Student: The target is CutA1, a divalent ion tolerance protein from Pseudomonadota: MKIYFIYSTFKNIKSAKLLASKLVKNKLAACANIIPTIYSTYIWKNKTYTDKECSMIIKTTKSRVKKAINFIKANHSYECPAITAFPISDTHKAFQKWVKDQTK

The starting nanobody, numbered sequentially, is: QVQLVQSGGGLVQAGGSLRLSCAASVRVLSKGGMGWYRQAPGKQRELVADITKGGMAIYADSGKGRFTISRDNAKNTVYLQMNRLKPEDTAVYYCHAARYFGPHHGAWGQGTQVTVSS

The predicted pose of the binder on its target:
């Protein structure tokens, strides 16, 4: 059984930390890694922007991934946040078991 | 386009209270978050408080325990209750609607002056 990662971006580290704590406490994720600084480049109305953000990698299971996405969406500051999930092809077996155990 | 209208600032003595309001034109609080920033003379704009669609609130250390952010989804309005005000809280306060990822920039209110006299 594969584990899932969810990737999302946030405008500040305080909100990311609080959300990460709630995800773990509600057993929607086994853990979450916060990357405190990323630069996001995009085009809006024909102008290029680069914004400073933070990002989060959330480690969970197939059975929890939809609930985790909905929880992140509900508690996100962005109107249209990036929240993307993907299955992990290979995982260290002890870690896979731990992720399953933490999301029961 | 989102427009943000602020009210509730003014002059108050230290130890007093003020409540700031920020009303959005439509649909901001149902889709994202809003918050408050402040800028004192000669300083950079800093976060004061932020609240998400789901009601998750965060606070800067400077106002933690004294300030409370809240939301009224029906009115598309966010409030900042500021208690036990100090002269160091003197600043222009700006509300900010959530940044739309990628193609959107956030919207700022016009600013409201809060002055706390000793």
């Amino acid at each position: 059984m594969k584990i899932y990662f969810i990737y999302s971006t946030f405008k500040n580290i305080k909100s990311a930390k609080l959300l990460a704590s709630k995800l773990v406490k509600n057993k929607l994720a086994a853990c979450a890694n916060i990357i405190p600084t990323i630069y996001s480049t995009y085009i809006w109305k024909n102008k290029t922007y680069t914004d400073k953000e933070c990002s989060m990698i959330i480690k969970t299971t197939k059975s929890r991934v939809k609930k985790a996405i909905n929880f992140i969406k509900a508690n996100h500051s962005y109107e249209c946040p990036a929240i993307t999930a993907f299955p992990i092809s290979d995982t260290h077996k002890a870690f896979q078991k731990w992720v399953k155990d933490q999301t029961k | 386009q989102v427009q943000l209208v602020q009210s509730g600032g003014g002059l108050v003595q230290a130890g007093g209270s003020l409540r700031l309001s920020c009303a959005a034109s439509v649909r901001v609080l149902s889709k994202g978050g809003m918050g408050w920033y402040r800028q004192a003379p000669g300083k950079q704009r800093e976060l004061v408080a932020d609240i998400t669609k789901g009601g998750m609130a965060i606070y800067a250390d400077s106002g933690k325990g004294r300030f409370t952010i809240s939301r009224d989804n029906a009115k598309n309005t966010v409030y900042l209750q500021m208690n036990r005000l100090k002269p160091e809280d003197t600043a222009v306060y700006y509300c900010h609607a959530a940044r739309y990822f990628g193609p959107h920039h956030g919207a700022w209110g016009q600013g409201t002056q809060v002055t706390v006299s000793s």

Tutor: All structures and binding changes here are computational predictions, not observations.

Student: The binder's H104, in CDR3, only grazes the target's Y42. H104F: keep or toss?

Tutor: Toss; predicted binding worsens. The variant has no reliable pose, so contacts cannot tell us why.

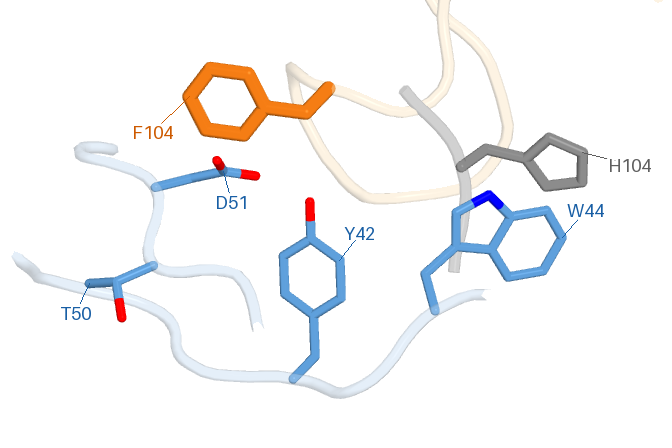
H104F laid onto the earlier pose near Y42 and D51, with the old side chain gray, the new one orange and target residues blue. The close-ups each come from a single predicted structure, whose polar contacts are dashed; only those that persist from model to model count as bonds in the text.

Student: In CDR3, A98 brushes the target's S77, Y78 and E79, H104 grazes Y42, and H105 hydrogen-bonds to Y42 and packs against W44 and Y49. What does A98D/H104S/H105L do to affinity?

Tutor: Raises it greatly in the prediction, making this the baseline. D98 forms a salt bridge with the target's K11, S104 meets Y49 and hydrogen-bonds to D51, and L105 lies against Y42, W44 and Y49. Matching charge to a lysine and a hydrophobic side chain to aromatic rings probably helps, though no change is tested alone.

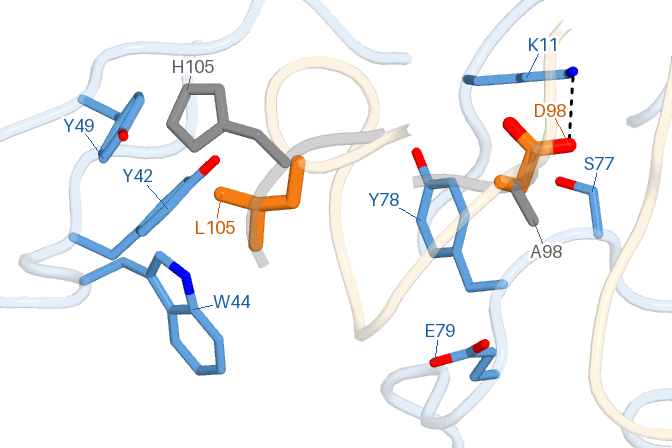
H105L and A98D with target residues K11, Y42, W44, Y49 and S77.

Student: G33 in CDR1 bonds backbone to backbone with the target's S77. Y100 in CDR3 does likewise with E79 and C80 and touches W44, while S104 contacts Y49 and D51. Say whether G33N/Y100F/S104T raises binding.

Tutor: It doesn't; it lowers predicted binding sharply. All three positions keep their contacts, but the binder's L105 loses Y49 and its T52 loses H76. Added bulk at 33 or 104 may shift the fit.

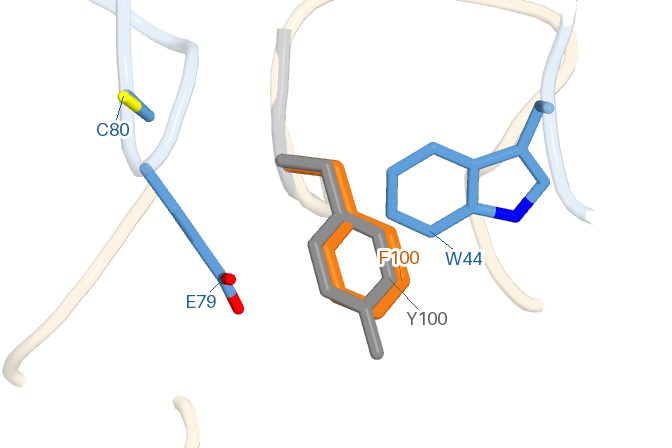
Y100F with target residues W44, E79 and C80.

Student: G32, in CDR1, lightly touches the target's S77, Y78 and E79. Is G32V worth pursuing?

Tutor: No, it is predicted to bind much worse, with no dependable pose. Perhaps a side chain has no room here, or the loop needs a backbone shape that glycine allows.

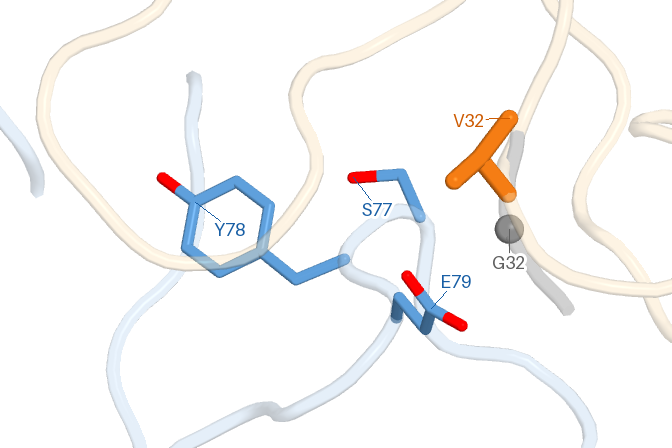
G32V with target residues S77, Y78 and E79.

Student: P103 in CDR3 rests against the target's D51, E53 and Y78. With P103V, would binding suffer?

Tutor: No, it should hold about steady, and the baseline stays. V103 trades E53 for K11, and the backbone at 103 and 104 gains hydrogen bonds to D51. Valine has the backbone NH that proline lacks, but the gains and losses seem to cancel.

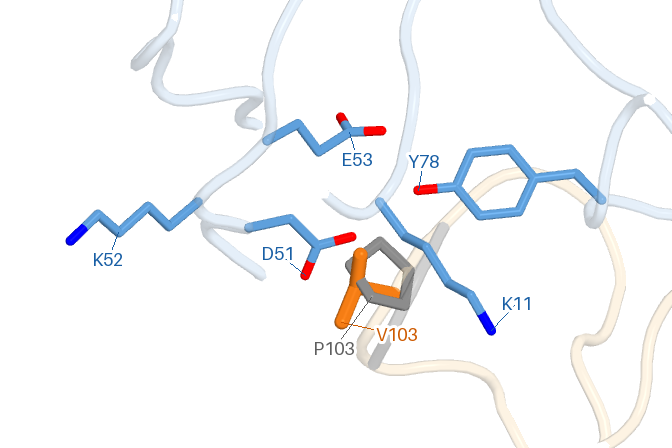
P103V with target residues K11, D51, E53 and Y78.

Student: G33 has just its backbone bond to the target's S77. Tell me what G33A does to affinity.

Tutor: Raises it in the model, so A33 joins the baseline. The bond survives and alanine adds packing against S77, although the binder's T52 loses H76. A methyl group probably fills a small gap. Asparagine also packed there in a design that fared poorly, so size may matter.

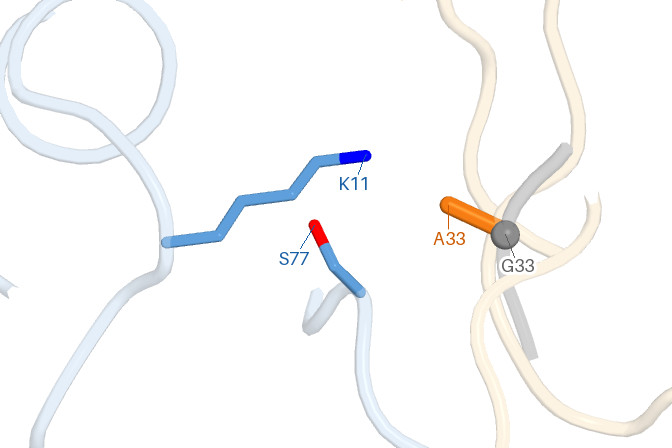
G33A with target residues K11 and S77.

Student: In CDR2, I58 lies against the target's helix at K14, S15 and L18, and Y59 grazes K14. G102 in CDR3 brushes D51 and Y78. I58E/Y59R/G102R: keep or toss?

Tutor: Toss; predicted binding worsens greatly. R102 gains a salt bridge to the target's E53 and R59 a backbone bond to K14, but E58 loses L18 and S104 loses Y49. A charge may suit the helix surface poorly, or the long arginine may displace CDR3.

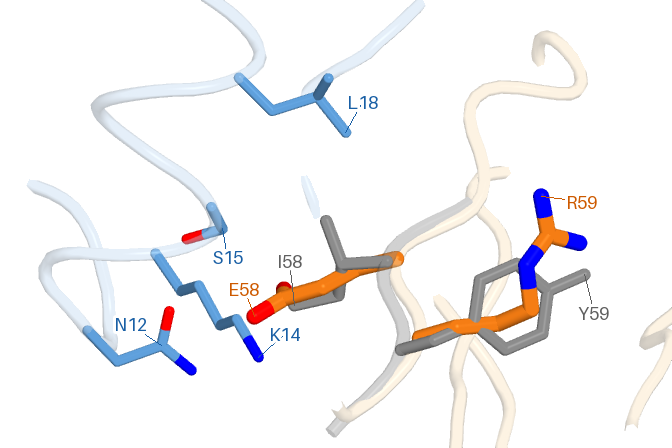
I58E and Y59R with target residues K14, S15 and L18.

Student: I58 covers that helix, D98 pairs with the target's K11, and S104 contacts Y49 and D51. What does I58V/D98E/S104G do to affinity?

Tutor: Reduces it steeply, by prediction. V58 no longer reaches L18, and G104 gives up both Y49 and the hydrogen bond to D51. E98 keeps the salt bridge. Losing serine's hydroxyl is a plausible cost, though the longer acid could also fit less well.

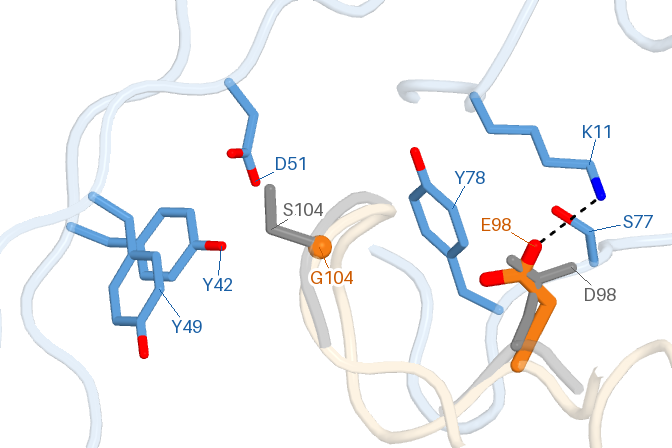
D98E and S104G with target residues K11, Y49, D51 and S77.

Student: Next to D98 and its K11 bridge, R99 pairs with the target's E79, and Y100 contacts W44, E79 and C80. Say whether D98E/R99S/Y100L raises binding.

Tutor: It doesn't; computed binding falls a long way. E98 still reaches K11 and L100 still touches W44, but S99 offers E79 only a backbone bond. The lost charge pair may matter, though glutamate at 98 has now appeared in two large declines.

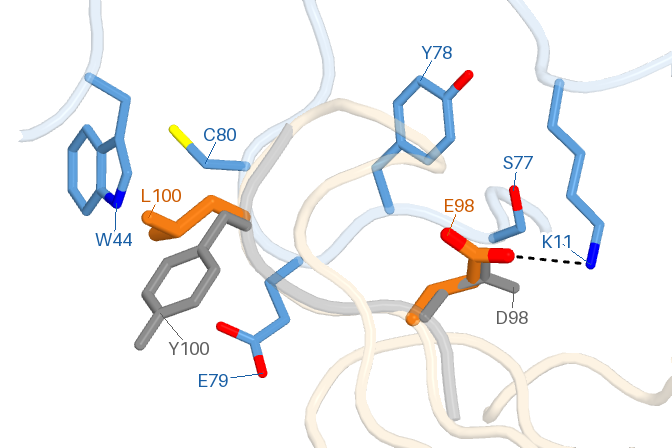
Y100L and D98E with target residues K11, W44, E79 and C80.

Student: I58 sits on the helix, F101 in CDR3 packs against the target's Y42 and W44, and G102 skims D51 and Y78. Is I58D/F101Q/G102I worth pursuing?

Tutor: No, it is expected to bind far worse, and no trustworthy pose emerges. Two hydrophobic contacts turn polar while a glycine gains a bulky branch; any of these could be responsible.

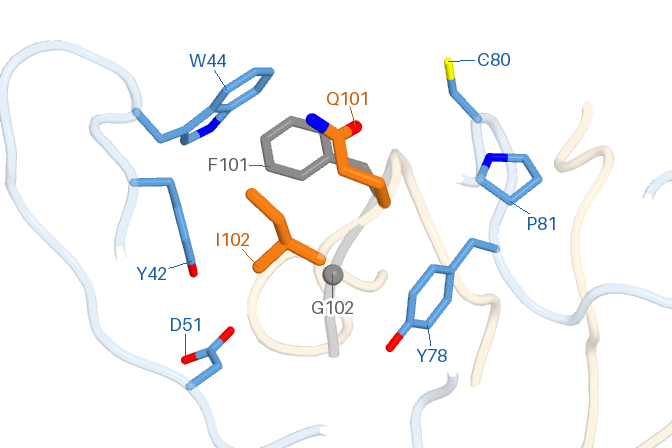
F101Q and G102I with target residues Y42, W44, D51 and Y78.

Student: In CDR2, D50 forms a salt bridge with the target's K11, K53 touches A74, and Y59 grazes K14. With D50N/K53S/Y59F, would binding suffer?

Tutor: Yes, predicted binding would suffer. N50 loses the bridge and S53 hardly reaches A74, though F59 gains a backbone bond to K14. Neutral asparagine cannot offset a lysine's charge, which suggests K11 prefers both binder aspartates nearby.

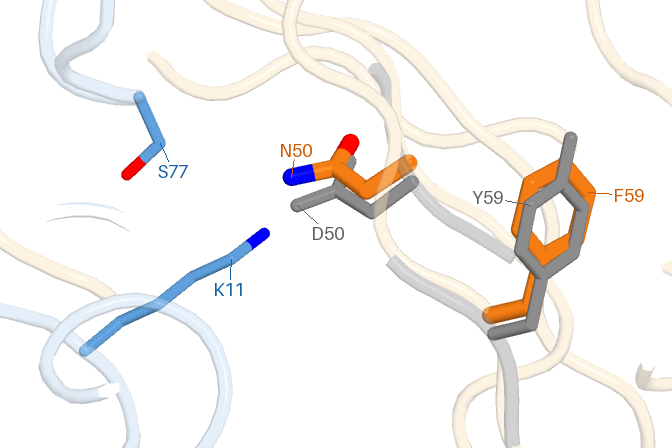
D50N and Y59F with target residues K11 and S77.

Student: G55 in CDR2 brushes the target's N75, I58 touches K14, S15 and L18, and Y100 meets W44, E79 and C80. Tell me what G55Y/I58L/Y100L does to affinity.

Tutor: Lowers it in the model. Y55 adds no real contact, L58 misses L18, and the binder's framework D61 loses its salt bridge with K14. L100 keeps tyrosine's contacts, so the cost may lie around the helix, although leucine could also cover W44 less well.

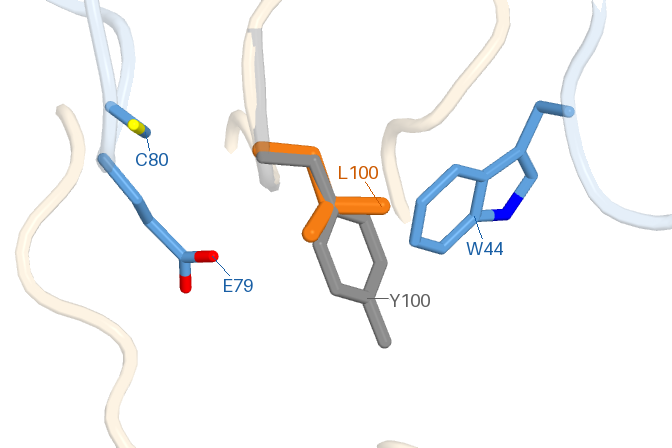
Y100L with target residues W44, E79 and C80.

Student: Y59 grazes the target's K14, R99 pairs with E79, and S104 contacts Y49 and D51. Y59G/R99Y/S104G: keep or toss?

Tutor: Toss; modelled binding worsens severely. Y99 loses the salt bridge and G104 loses Y49. Both new glycines make backbone bonds, to K14 and D51, which apparently cannot compensate. This again hints that R99 and S104 matter.

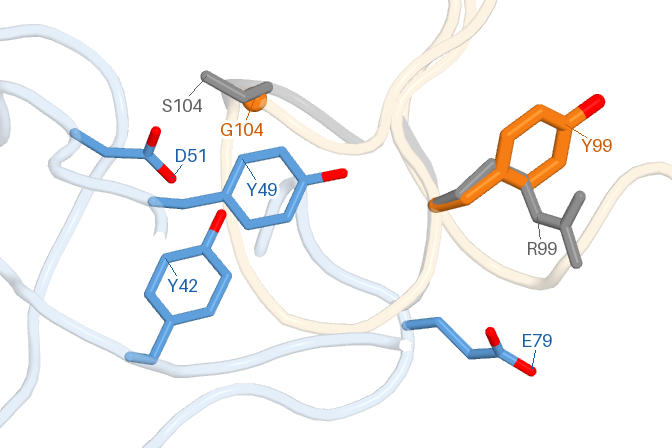
S104G and R99Y with target residues Y49, D51 and E79.

Student: S30 in CDR1 barely reaches the target's E79, T52 in CDR2 rests against N75, and I58 contacts K14, S15 and L18. What does S30I/T52V/I58V do to affinity?

Tutor: Raises it in the prediction, and all three enter the baseline. The contacts don't explain this: I30 stays marginal, V52 keeps N75, and V58 loses L18, while the binder's G54 loses its backbone bond to A74 and M56 loses L19. Replacing threonine's hydroxyl with a methyl may ease burial. Evidently contact with L18 from position 58 is dispensable.

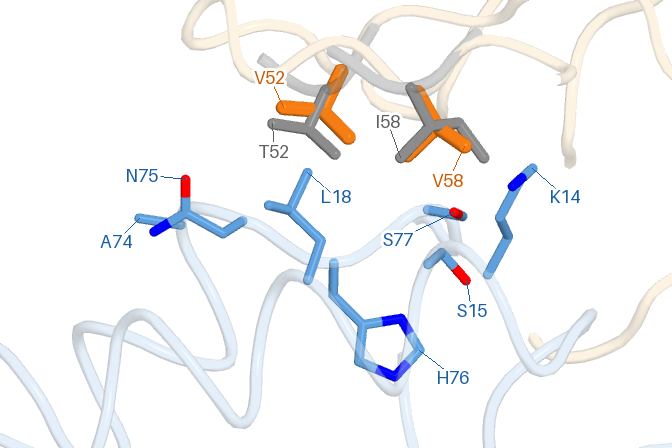
I58V and T52V with target residues K14, S15, L18 and N75.

Student: Y59 still only grazes the target's K14. Say whether Y59S raises binding.

Tutor: It doesn't; predicted binding is about flat, so tyrosine stays. Serine touches K14 just as faintly, suggesting the ring contributes little.

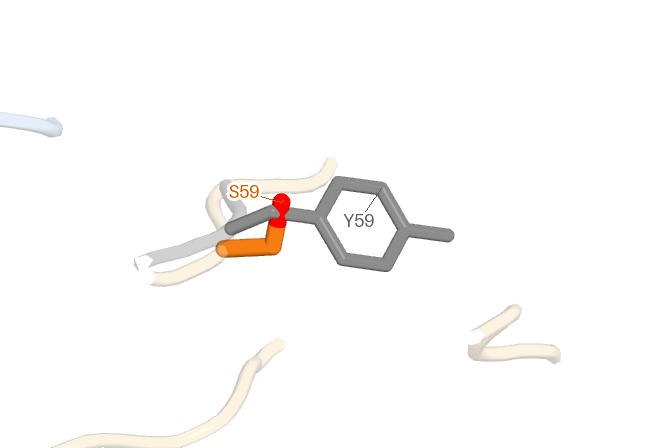
Y59S, with no target residue close enough to be drawn.

Student: V52 touches the target's N75, S104 contacts Y49 and D51, and L105 covers Y42, W44 and Y49. Is V52T/S104H/L105H worth pursuing?

Tutor: No, it is predicted to bind worse. These restored starting residues all form hydrogen bonds: T52 to N75, H104 to D51 and H105 to Y42. However, the binder's P103 loses E53 and Y78. Close packing seems to count for more than extra hydrogen bonds here.

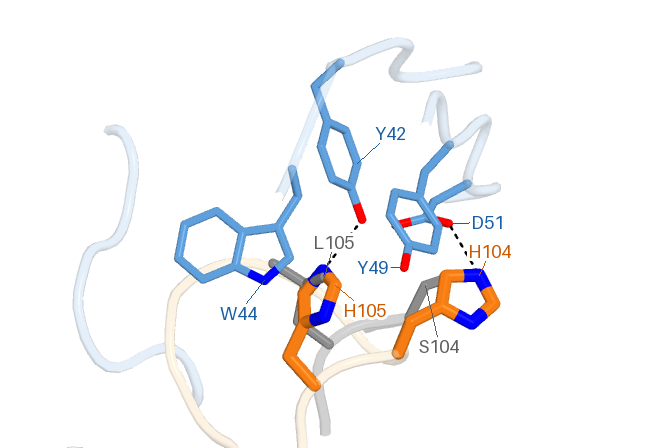
L105H and S104H with target residues Y42, W44, Y49 and D51.

Student: L29 in CDR1 has no consistent contact with the target. With L29T, would binding suffer?

Tutor: No, it is expected to hold steady, and the baseline stands. Threonine makes no lasting contact either, so this position probably lies outside the interface.

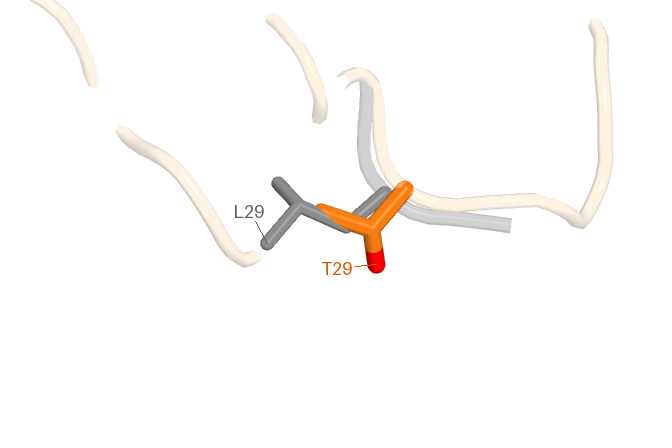
L29T, with no target residue near enough to be drawn.

Student: G32 brushes the target's S77, Y78 and E79, D98 pairs with K11, and S104 contacts Y49 and D51. Tell me what G32D/D98V/S104G does to affinity.

Tutor: Lowers it greatly in the prediction, leaving no credible pose. Valine cannot form the salt bridge, glycine lacks serine's hydroxyl, and position 32 again gains a side chain. Their effects cannot be separated.

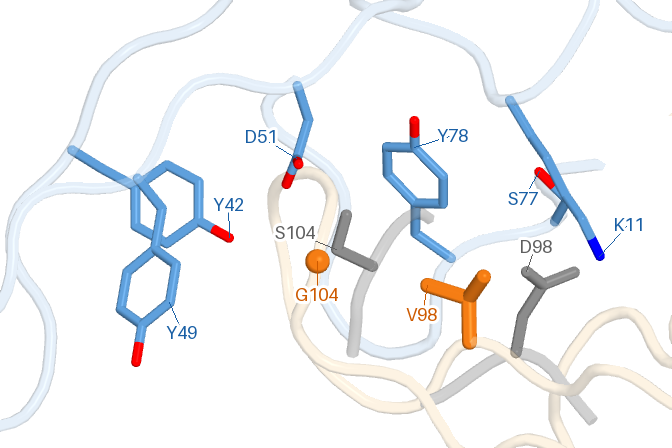
D98V and S104G with target residues K11, Y49, D51 and S77.

Student: Which design comes out best overall?

Tutor: The one carrying S30I/G33A/T52V/I58V/A98D/H104S/H105L, which has a confidently modelled interface and is predicted to bind far better than the start: QVQLVQSGGGLVQAGGSLRLSCAASVRVLIKGAMGWYRQAPGKQRELVADIVKGGMAVYADSGKGRFTISRDNAKNTVYLQMNRLKPEDTAVYYCHADRYFGPSLGAWGQGTQVTVSS

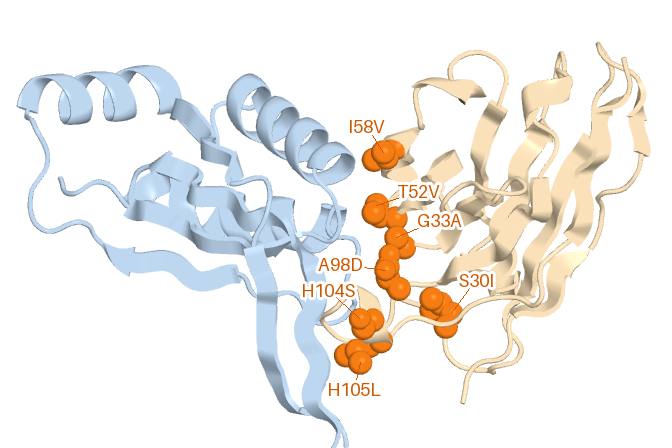
The final complex, with the target pale blue, the binder pale orange and side chains that differ from the start as orange spheres.

Student: What does this target want from a binder?

Tutor: The predictions favor matched charges: the binder's D50 and D98 for the target's K11, D61 for K14, and R99 for E79. They favor aromatic or hydrophobic side chains, Y100, F101 and L105, over the target's Y42, W44 and Y49, with a small hydrogen-bonding serine at 104 for D51. Along the target's S77 to C80 loop, they favor backbone pairing from binder positions 33 and 100, with glycine at 32 and alanine at 33. Against its helices, the best design uses the nonpolar V52, M56 and V58.

Binder positions 29, 59 and 103 tolerate the single changes tried. The predictions argue against a side chain at 32, and against phenylalanine or glycine at 104. They also disfavor acids at 58, bulk at 102, replacing D98, and removing the charges at 50 or 99. Apart from G32V and H104F, those warnings rest on combined changes and are less certain.